A minibinder against a MerR family transcriptional regulator from Trinickia

Target regulator sequence: MSEALTIGRMAAVLGVSAHTLRYYEQAGLLLPVSRTSAGHRLYARADVEWLRFVMRLKATGMPISRMQAFAALRARGDETAQERLQLLVEHREAVLERLAQLRENLAAIDDKVSHYEALAHDMTKKQSDQRQRDKEQRWNTSAPKQAMGATRGDGTS

Starting 74-residue minibinder sequence: MSEFLKNLTPKQKEVLDEVIKVMLEFADDPGIDLQDLFKALMANTEEDEKEAYDILFANFDDVYAEFKKRKKEQ

Here is the predicted structure of the unmutated complex.
């Protein structure tokens, strides 16, 4: 079978403090765990995978009250599968809305990146073109400037 | 820092730091009452931390002020 984990090992695996794990247990997000004869908490590998999932719900913005409702339903077993599905579907909808908004914001940022890339390129080109015109003017001091002038292209097809 | 918090024993200060760490981790959830979170930690504490939790909870206003200060410093 799977090996049991101490609270310290569980905390390390999940990247949280032992105090955080004790809070999860007291809040009903992790069922009361087995204990040694000395009273030390022992966690099953299933508890690790469950709490990883709870932490994903938290990270994606599920309120504590909904996480507690989900955990309470889970504790009742397979008979609540449909209710648990409904909670996750609702949460997925909320996450998808936030993703869509973030994607729109990113698109606006990308547009600005493109704008400033073009502006920076044009400024570099203006500097390079001016240096080239300056070199040509030194070499060809007798030539009128209008003979060497750049026109702003009004492209007629 | 409050006068109460300045006079904590090393064990009490250790517990204070850990409690505030948990409070900071959950601070952004509007459904969490941080006093209730503290009570939850008290209920599930180890024997060697129990006295520290009792004294800190009796002075929760000081603990909360320190939490607010540390939250601002992040």
């Amino acid at each position: 079978m799977s090996e049991a984990l101490t609270i310290g090992r569980m905390a390390a695996v999940l990247g949280v403090s032992a105090h955080t794990l004790r809070y999860y247990e007291q809040a009903g997000l992790l069922l009361p765990v087995s204990r040694t004869s000395a009273g030390h908490r022992l966690y099953a590998r299933a508890d690790v995978e469950w709490l990883r999932f709870v932490m994903r719900l938290k990270a994606t913005g599920m309120p504590i009250s909904r996480m507690q409702a989900f955990a309470a339903l889970r504790a009742r077993g397979d008979e609540t599968a449909q209710e648990r599905l409904q909670l996750l579907v609702e949460h997925r909808e909320a996450v998808l809305e936030r993703l869509a908004q973030l994607r729109e914001n990113l698109a606006a940022i990308d547009d600005k990146v493109s704008h400033y890339e073009a502006l920076a390129h044009d400024m570099t080109k203006k500097q390079s073109d001016q240096r080239q015109r300056d070199k040509e003017q030194r070499w060809n001091t007798s030539a009128p400037k209008q003979a060497m002038g750049a026109t702003r292209g009004d492209g007629t097809s | 820092m409050s006068e109460f918090l300045k006079n904590l024993t090393p064990k009490q200060k250790e517990v204070l730091d850990e409690v505030i760490k948990v409070m900071l981790e959950f601070a952004d959830d509007p459904g969490i009452d941080l006093q209730d979170l503290f009570k939850a930690l008290m209920a599930n504490t180890e024997e060697d931390e129990k006295e520290a939790y009792d004294i800190l909870f009796a002075n929760f206003d000081d603990v909360y002020a320190e939490f607010k200060k540390r939250k601002k410093e992040q």

The site centered on target Tyr23 and Tyr24, with His19, Lys58 and Ile64 nearby and a polar flank formed by Arg22, Glu25, Arg35 and Arg41. The binder met it with its second, third and fourth helices and the loops between them. All structures here, and all gains, losses and ties, were computed rather than measured.

The first design put Gly31→Leu into a binder loop and was predicted to be harmful. Glycine had only grazed target Ile64, and with leucine the complex could not be modelled confidently. The loop may need glycine's backbone freedom.

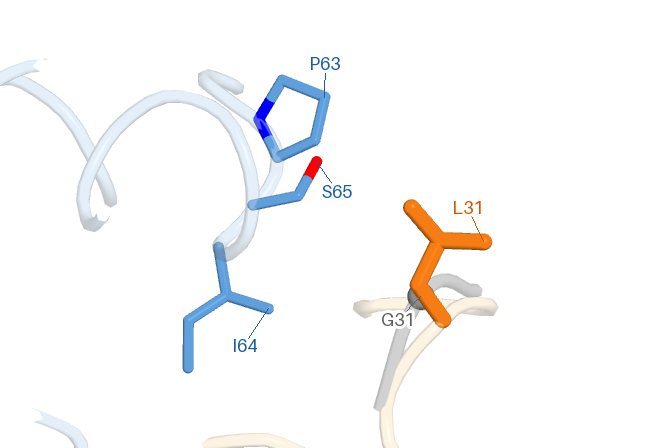
Gly31→Leu near target Pro63, Ile64 and Ser65, with the old side chain gray, the new one orange and target residues blue. Throughout, dashed lines are the polar contacts of just the one model drawn; the description keeps to bonds found in a majority of the models.

Asn44→Asp, in the loop after the third helix, was predicted to boost binding. Asparagine had hydrogen-bonded to target Glu25, Arg41 and the Arg22 backbone. Aspartate instead formed salt bridges with target Arg35 and Arg41, which presumably outweighed the like charge of target Glu25 nearby. Target Arg22 lost its salt bridge with binder Glu46 but gained a hydrogen bond to the backbone of binder Leu41. This design became the baseline.

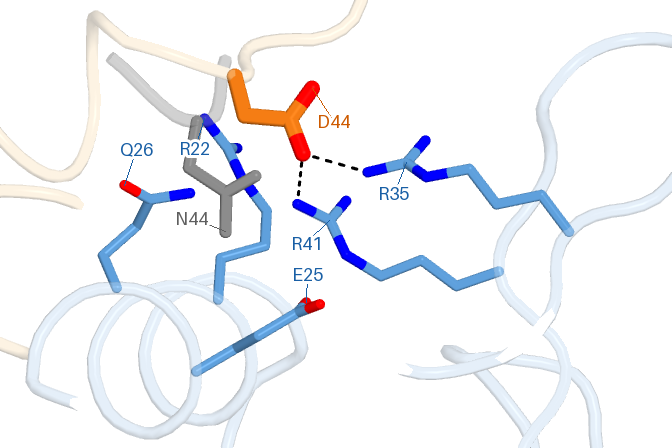
Asn44→Asp with target Arg22, Glu25, Arg35 and Arg41.

Glu25→Asp, in the binder's second helix, was predicted to be harmless, though no improvement, and was not kept. The shorter residue lost a hydrogen bond to target Thr20, apparently a dispensable one, while its backbone still bonded to target Lys58.

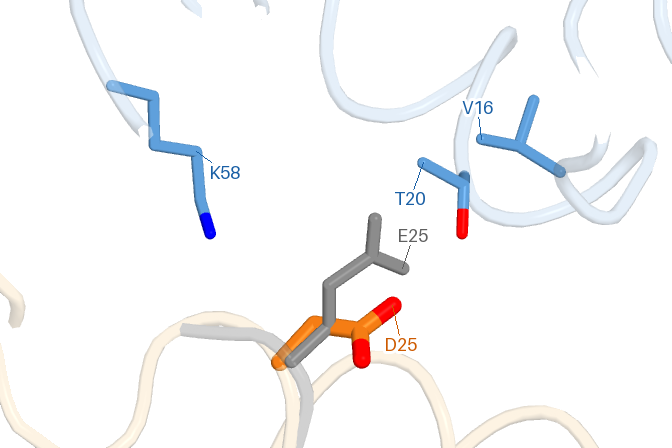
Glu25→Asp with target Val16, Thr20 and Lys58.

Ala40→Met + Thr45→Asn was expected to hurt. Methionine, on the third helix, stayed against target Tyr23 but exchanged Gln26 for Ala27. In the loop, asparagine gave up threonine's hydrogen bond to target Arg22, and binder Leu41 lost its backbone bond to that arginine too. Either substitution could have been responsible.

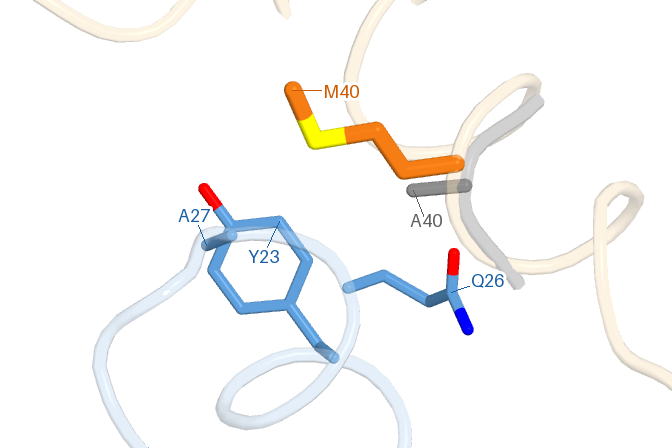
Ala40→Met with target Tyr23, Gln26 and Ala27.

With Phe26→Ile, in the second helix, predicted affinity decreased sharply. Phenylalanine had rested against target Tyr23, Tyr24 and Lys58, and the variant had no reliable placement. A short, branched side chain probably could not fill the ring's space.

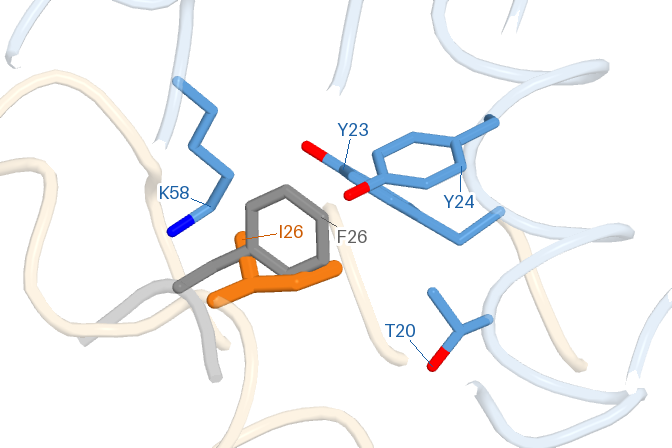
Phe26→Ile with target Tyr23, Tyr24 and Lys58.

Phe26→Leu gave a far poorer predicted binder, again without a dependable model of the complex. Leucine is hydrophobic and suits helices, so the missing ingredient was likely a broad aromatic surface against the target tyrosines.

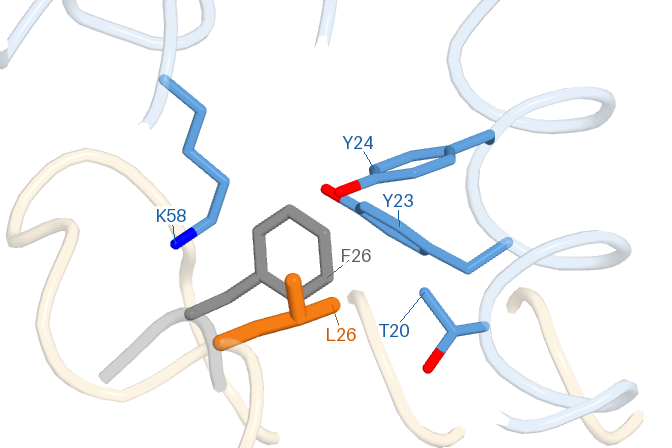
Phe26→Leu with target Tyr23, Tyr24 and Lys58.

Glu18→Gly + Glu25→Asp, both in the second helix, was predicted to be helpful. Glycine largely gave up glutamate's packing against target His19, and Asp25 again kept only the backbone bond to target Lys58. Binder Phe26 now reached target Ile64, while binder Ala40 left target Gln26, suggesting a small shift in seating. Since Asp25 alone had been neutral, the gain seemed to need Gly18, by itself or in combination. Both were carried into the new baseline.

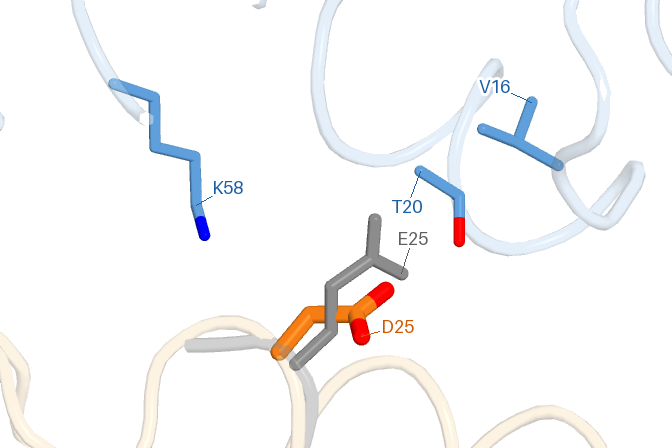
The Glu25→Asp substitution of this pair, with target Thr20 and Lys58.

Ala40→Ser left predicted affinity about the same, and the baseline kept alanine. Both small side chains lay against target Tyr23, and the hydroxyl found no new partner.

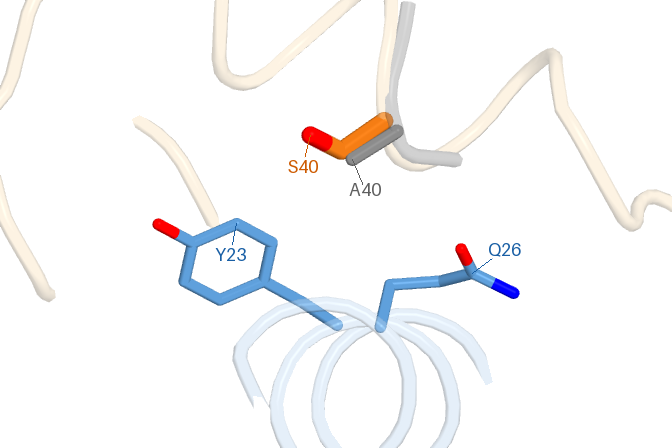
Ala40→Ser with target Tyr23 and Gln26.

Asp29→Glu, in the loop after the second helix, was predicted to diminish binding greatly. Aspartate had nestled against target Pro63 and Ile64 and hydrogen-bonded to the Ile64 backbone. Glutamate merely brushed that region. With the charge unchanged, the extra methylene probably pushed the carboxylate out of bonding position.

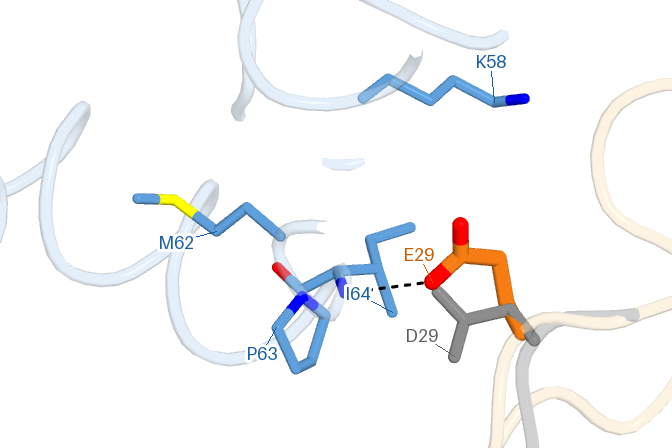
Asp29→Glu with target Lys58, Met62, Pro63 and Ile64.

Asp44→Glu was expected to hurt badly. The salt bridges to target Arg35 and Arg41 disappeared, and the longer side chain lay against target Gln26 instead. Negative charge apparently paid off here only at the proper distance from the backbone.

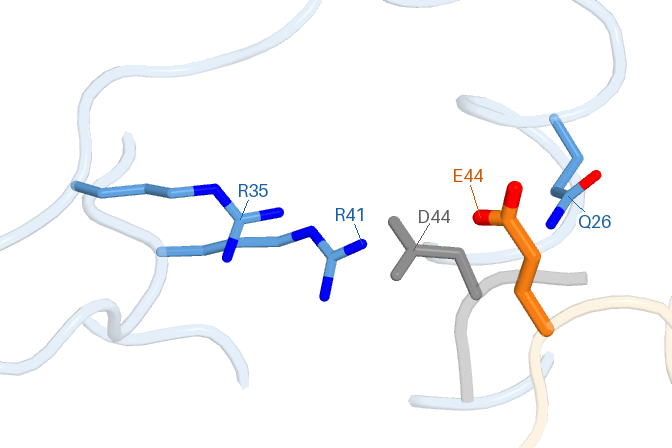
Asp44→Glu with target Gln26, Arg35 and Arg41.

The reversion Asp44→Asn made a poorer predicted binder. Asparagine recovered its hydrogen bonds to target Arg22, Glu25 and Arg41, and binder Ala40 touched target Gln26 again. These seemingly did not compensate for the lost salt bridges, consistent with the earlier comparison of the two residues.

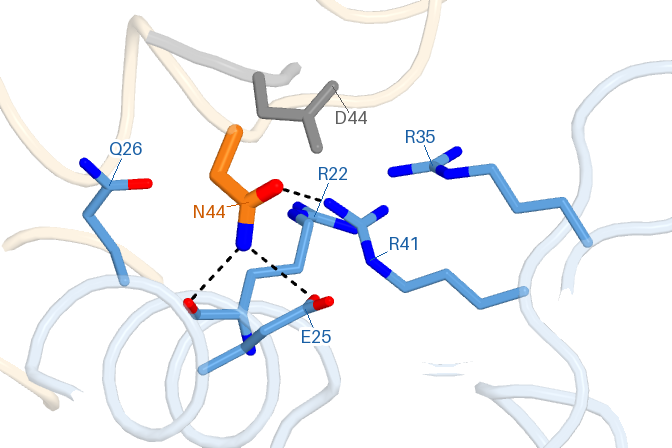
Asp44→Asn with target Arg22, Glu25, Arg35 and Arg41.

Next door, Thr45→Asp was predicted to be harmful. It traded a hydrogen bond to target Arg22 for a salt bridge with target Arg35, but binder Asp44 lost its own bridge to that arginine, as though the acids competed. Binder Ala40 also came off target Tyr23, and new contacts with target Arg22 and Gln26 evidently did not make up the difference.

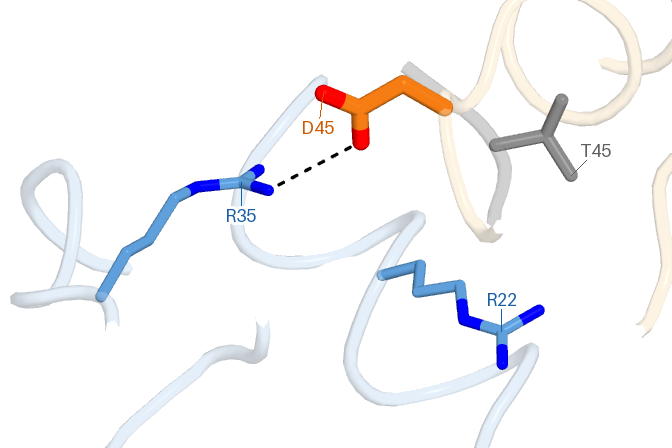
Thr45→Asp with target Arg22 and Arg35.

With Asp44→Tyr, predicted affinity decreased steeply, and the binder could not be placed with confidence. A bulky, neutral ring cannot form salt bridges with target Arg35 and Arg41, and may also have crowded them.

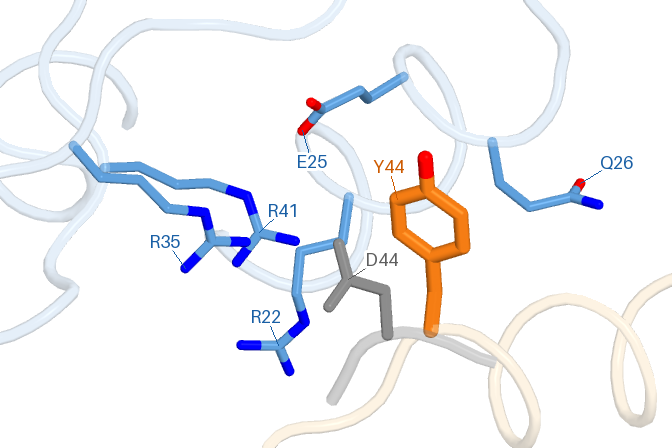
Asp44→Tyr with target Arg22, Glu25, Arg35 and Arg41.

Phe26→Arg + Leu41→His was predicted to be very harmful. Phenylalanine had contacted target Tyr23, Tyr24, Lys58 and Ile64, and leucine, on the third helix, had covered target Arg22 and Tyr23. No trustworthy arrangement emerged for the variant. Polar replacements plausibly spoiled this packing, but their effects could not be separated.

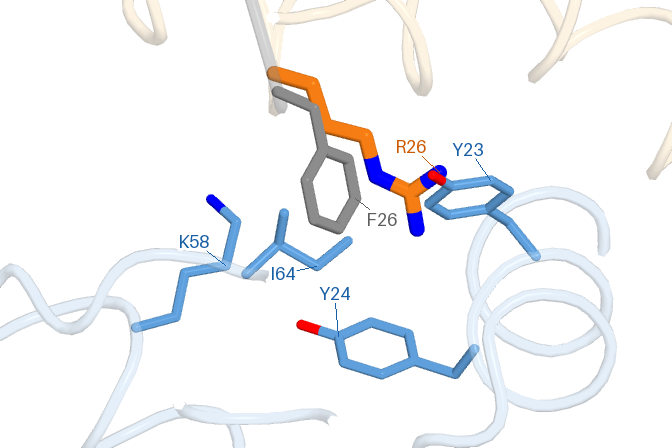
Phe26→Arg, with the variant overlaid on the earlier design's pose, beside target Tyr23, Tyr24, Lys58 and Ile64.

Val19→Gln, in the second helix, produced a much poorer predicted binder. Valine had made no lasting target contact and glutamine only skimmed target His19, so the contacts did not explain the result. Valine may have supported the binder's own fold.

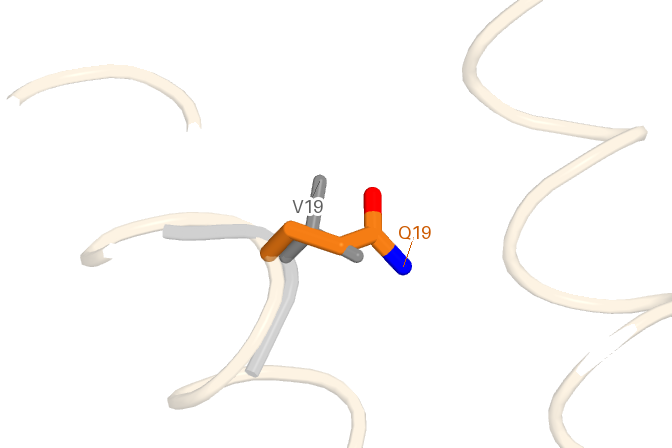
Val19→Gln, with no target residue close enough to be drawn.

Leu41→Asp + Asp44→Tyr was expected to hurt severely. It removed both the leucine lying on target Arg22 and Tyr23 and the aspartate paired with target Arg35 and Arg41, leaving the binding mode uncertain. Tyr44 alone had been very damaging, so this said little about Asp41.

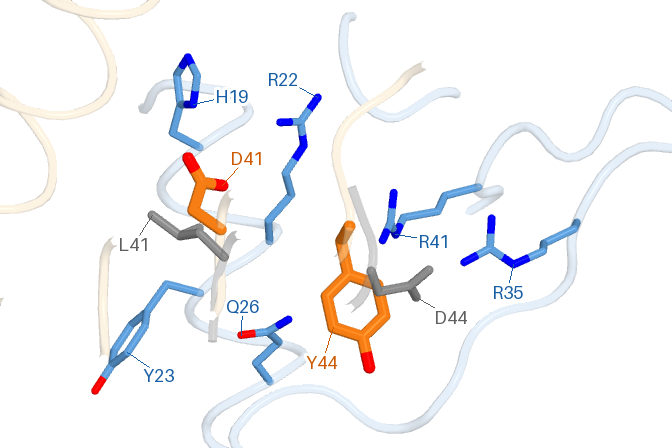
Leu41→Asp + Asp44→Tyr with target Arg22, Tyr23, Arg35 and Arg41.

Asp44→Gln was predicted to diminish binding substantially. Glutamine touched target Arg22 and hydrogen-bonded to target Gln26 and Arg41, but could form no salt bridges. Both glutamine and glutamate fared worse than asparagine, suggesting that shortness mattered here even more than charge.

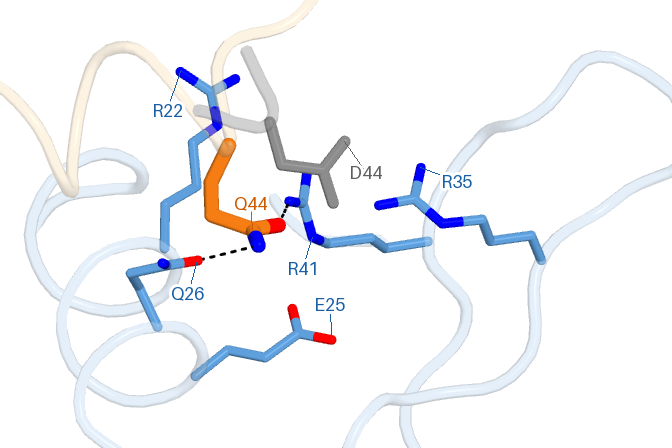
Asp44→Gln with target Arg22, Gln26, Arg35 and Arg41.

With Phe26→Trp, predicted affinity increased. Tryptophan kept the contacts with target Tyr23, Tyr24, Lys58 and Ile64 and extended to target Leu29 and Met67. The larger ring system probably filled a hydrophobic pocket that phenylalanine had only partly occupied, which would also account for the results with leucine and isoleucine. This became the baseline.

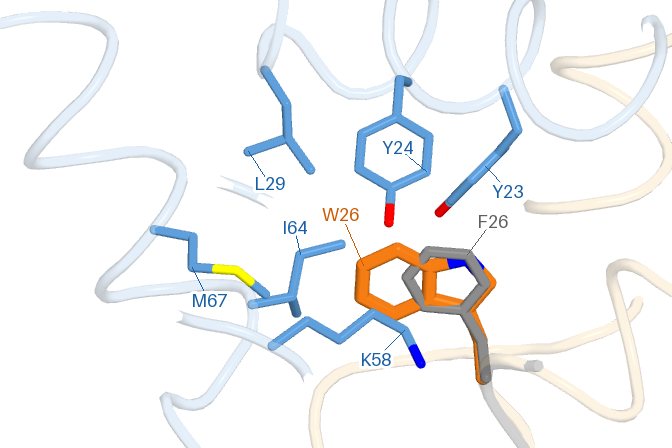
Phe26→Trp with target Tyr23, Tyr24, Leu29, Lys58, Ile64 and Met67.

Lys21→Ala, in the second helix, was predicted to be neutral and was not retained. Neither residue engaged the target steadily, and the loss of a backbone hydrogen bond from binder Asp44 to target Arg41 had no evident cost.

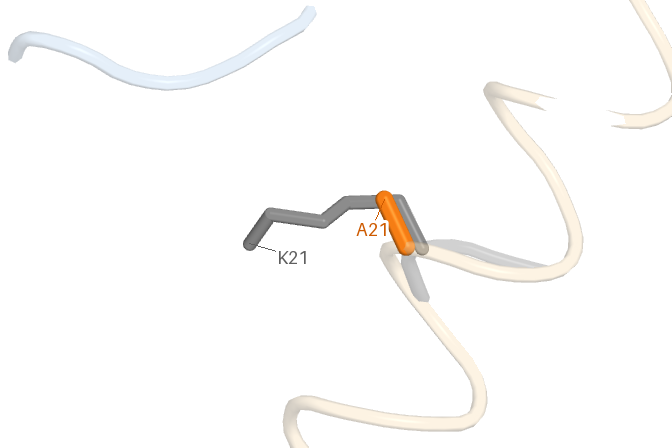
Lys21→Ala, with no target residue near enough to be shown.

The best design overall carried Glu18→Gly + Glu25→Asp + Phe26→Trp + Asn44→Asp. It was a far better predicted binder than the start, with a confidently modelled interface.

Final sequence: MSEFLKNLTPKQKEVLDGVIKVMLDWADDPGIDLQDLFKALMADTEEDEKEAYDILFANFDDVYAEFKKRKKEQ

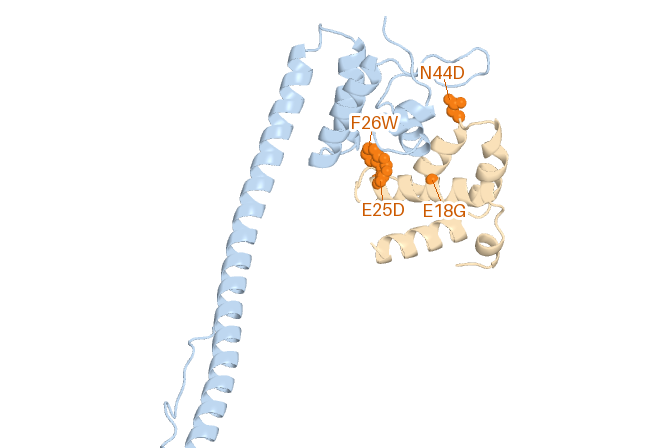
The whole final complex, with the target pale blue, the binder pale orange and side chains that differ from the start as orange spheres.

For this target, the predictions favored a large aromatic residue at binder position 26, best of all tryptophan, reaching from target Tyr23 and Tyr24 to Leu29 and Met67. They also favored short acids in the binder loops: Asp44 facing target Arg35 and Arg41, and Asp29 at the backbone of target Ile64. In the final model, binder Val22, Ile32, Leu37, Ala40 and Leu41 surrounded target Tyr23, while binder Glu46, Glu49 and Tyr53 engaged target Arg41, Arg22 and His19. Serine was tolerated at binder position 40 and alanine at 21, and Gly18 with Asp25 was favored as a pair.

The predictions argued against smaller aliphatic residues at binder position 26, lengthening the acid at 29, longer or neutral side chains at 44, and a neighboring aspartate at 45. They also favored leaving binder Gly31 and Val19 in place, even though neither made much contact with the target.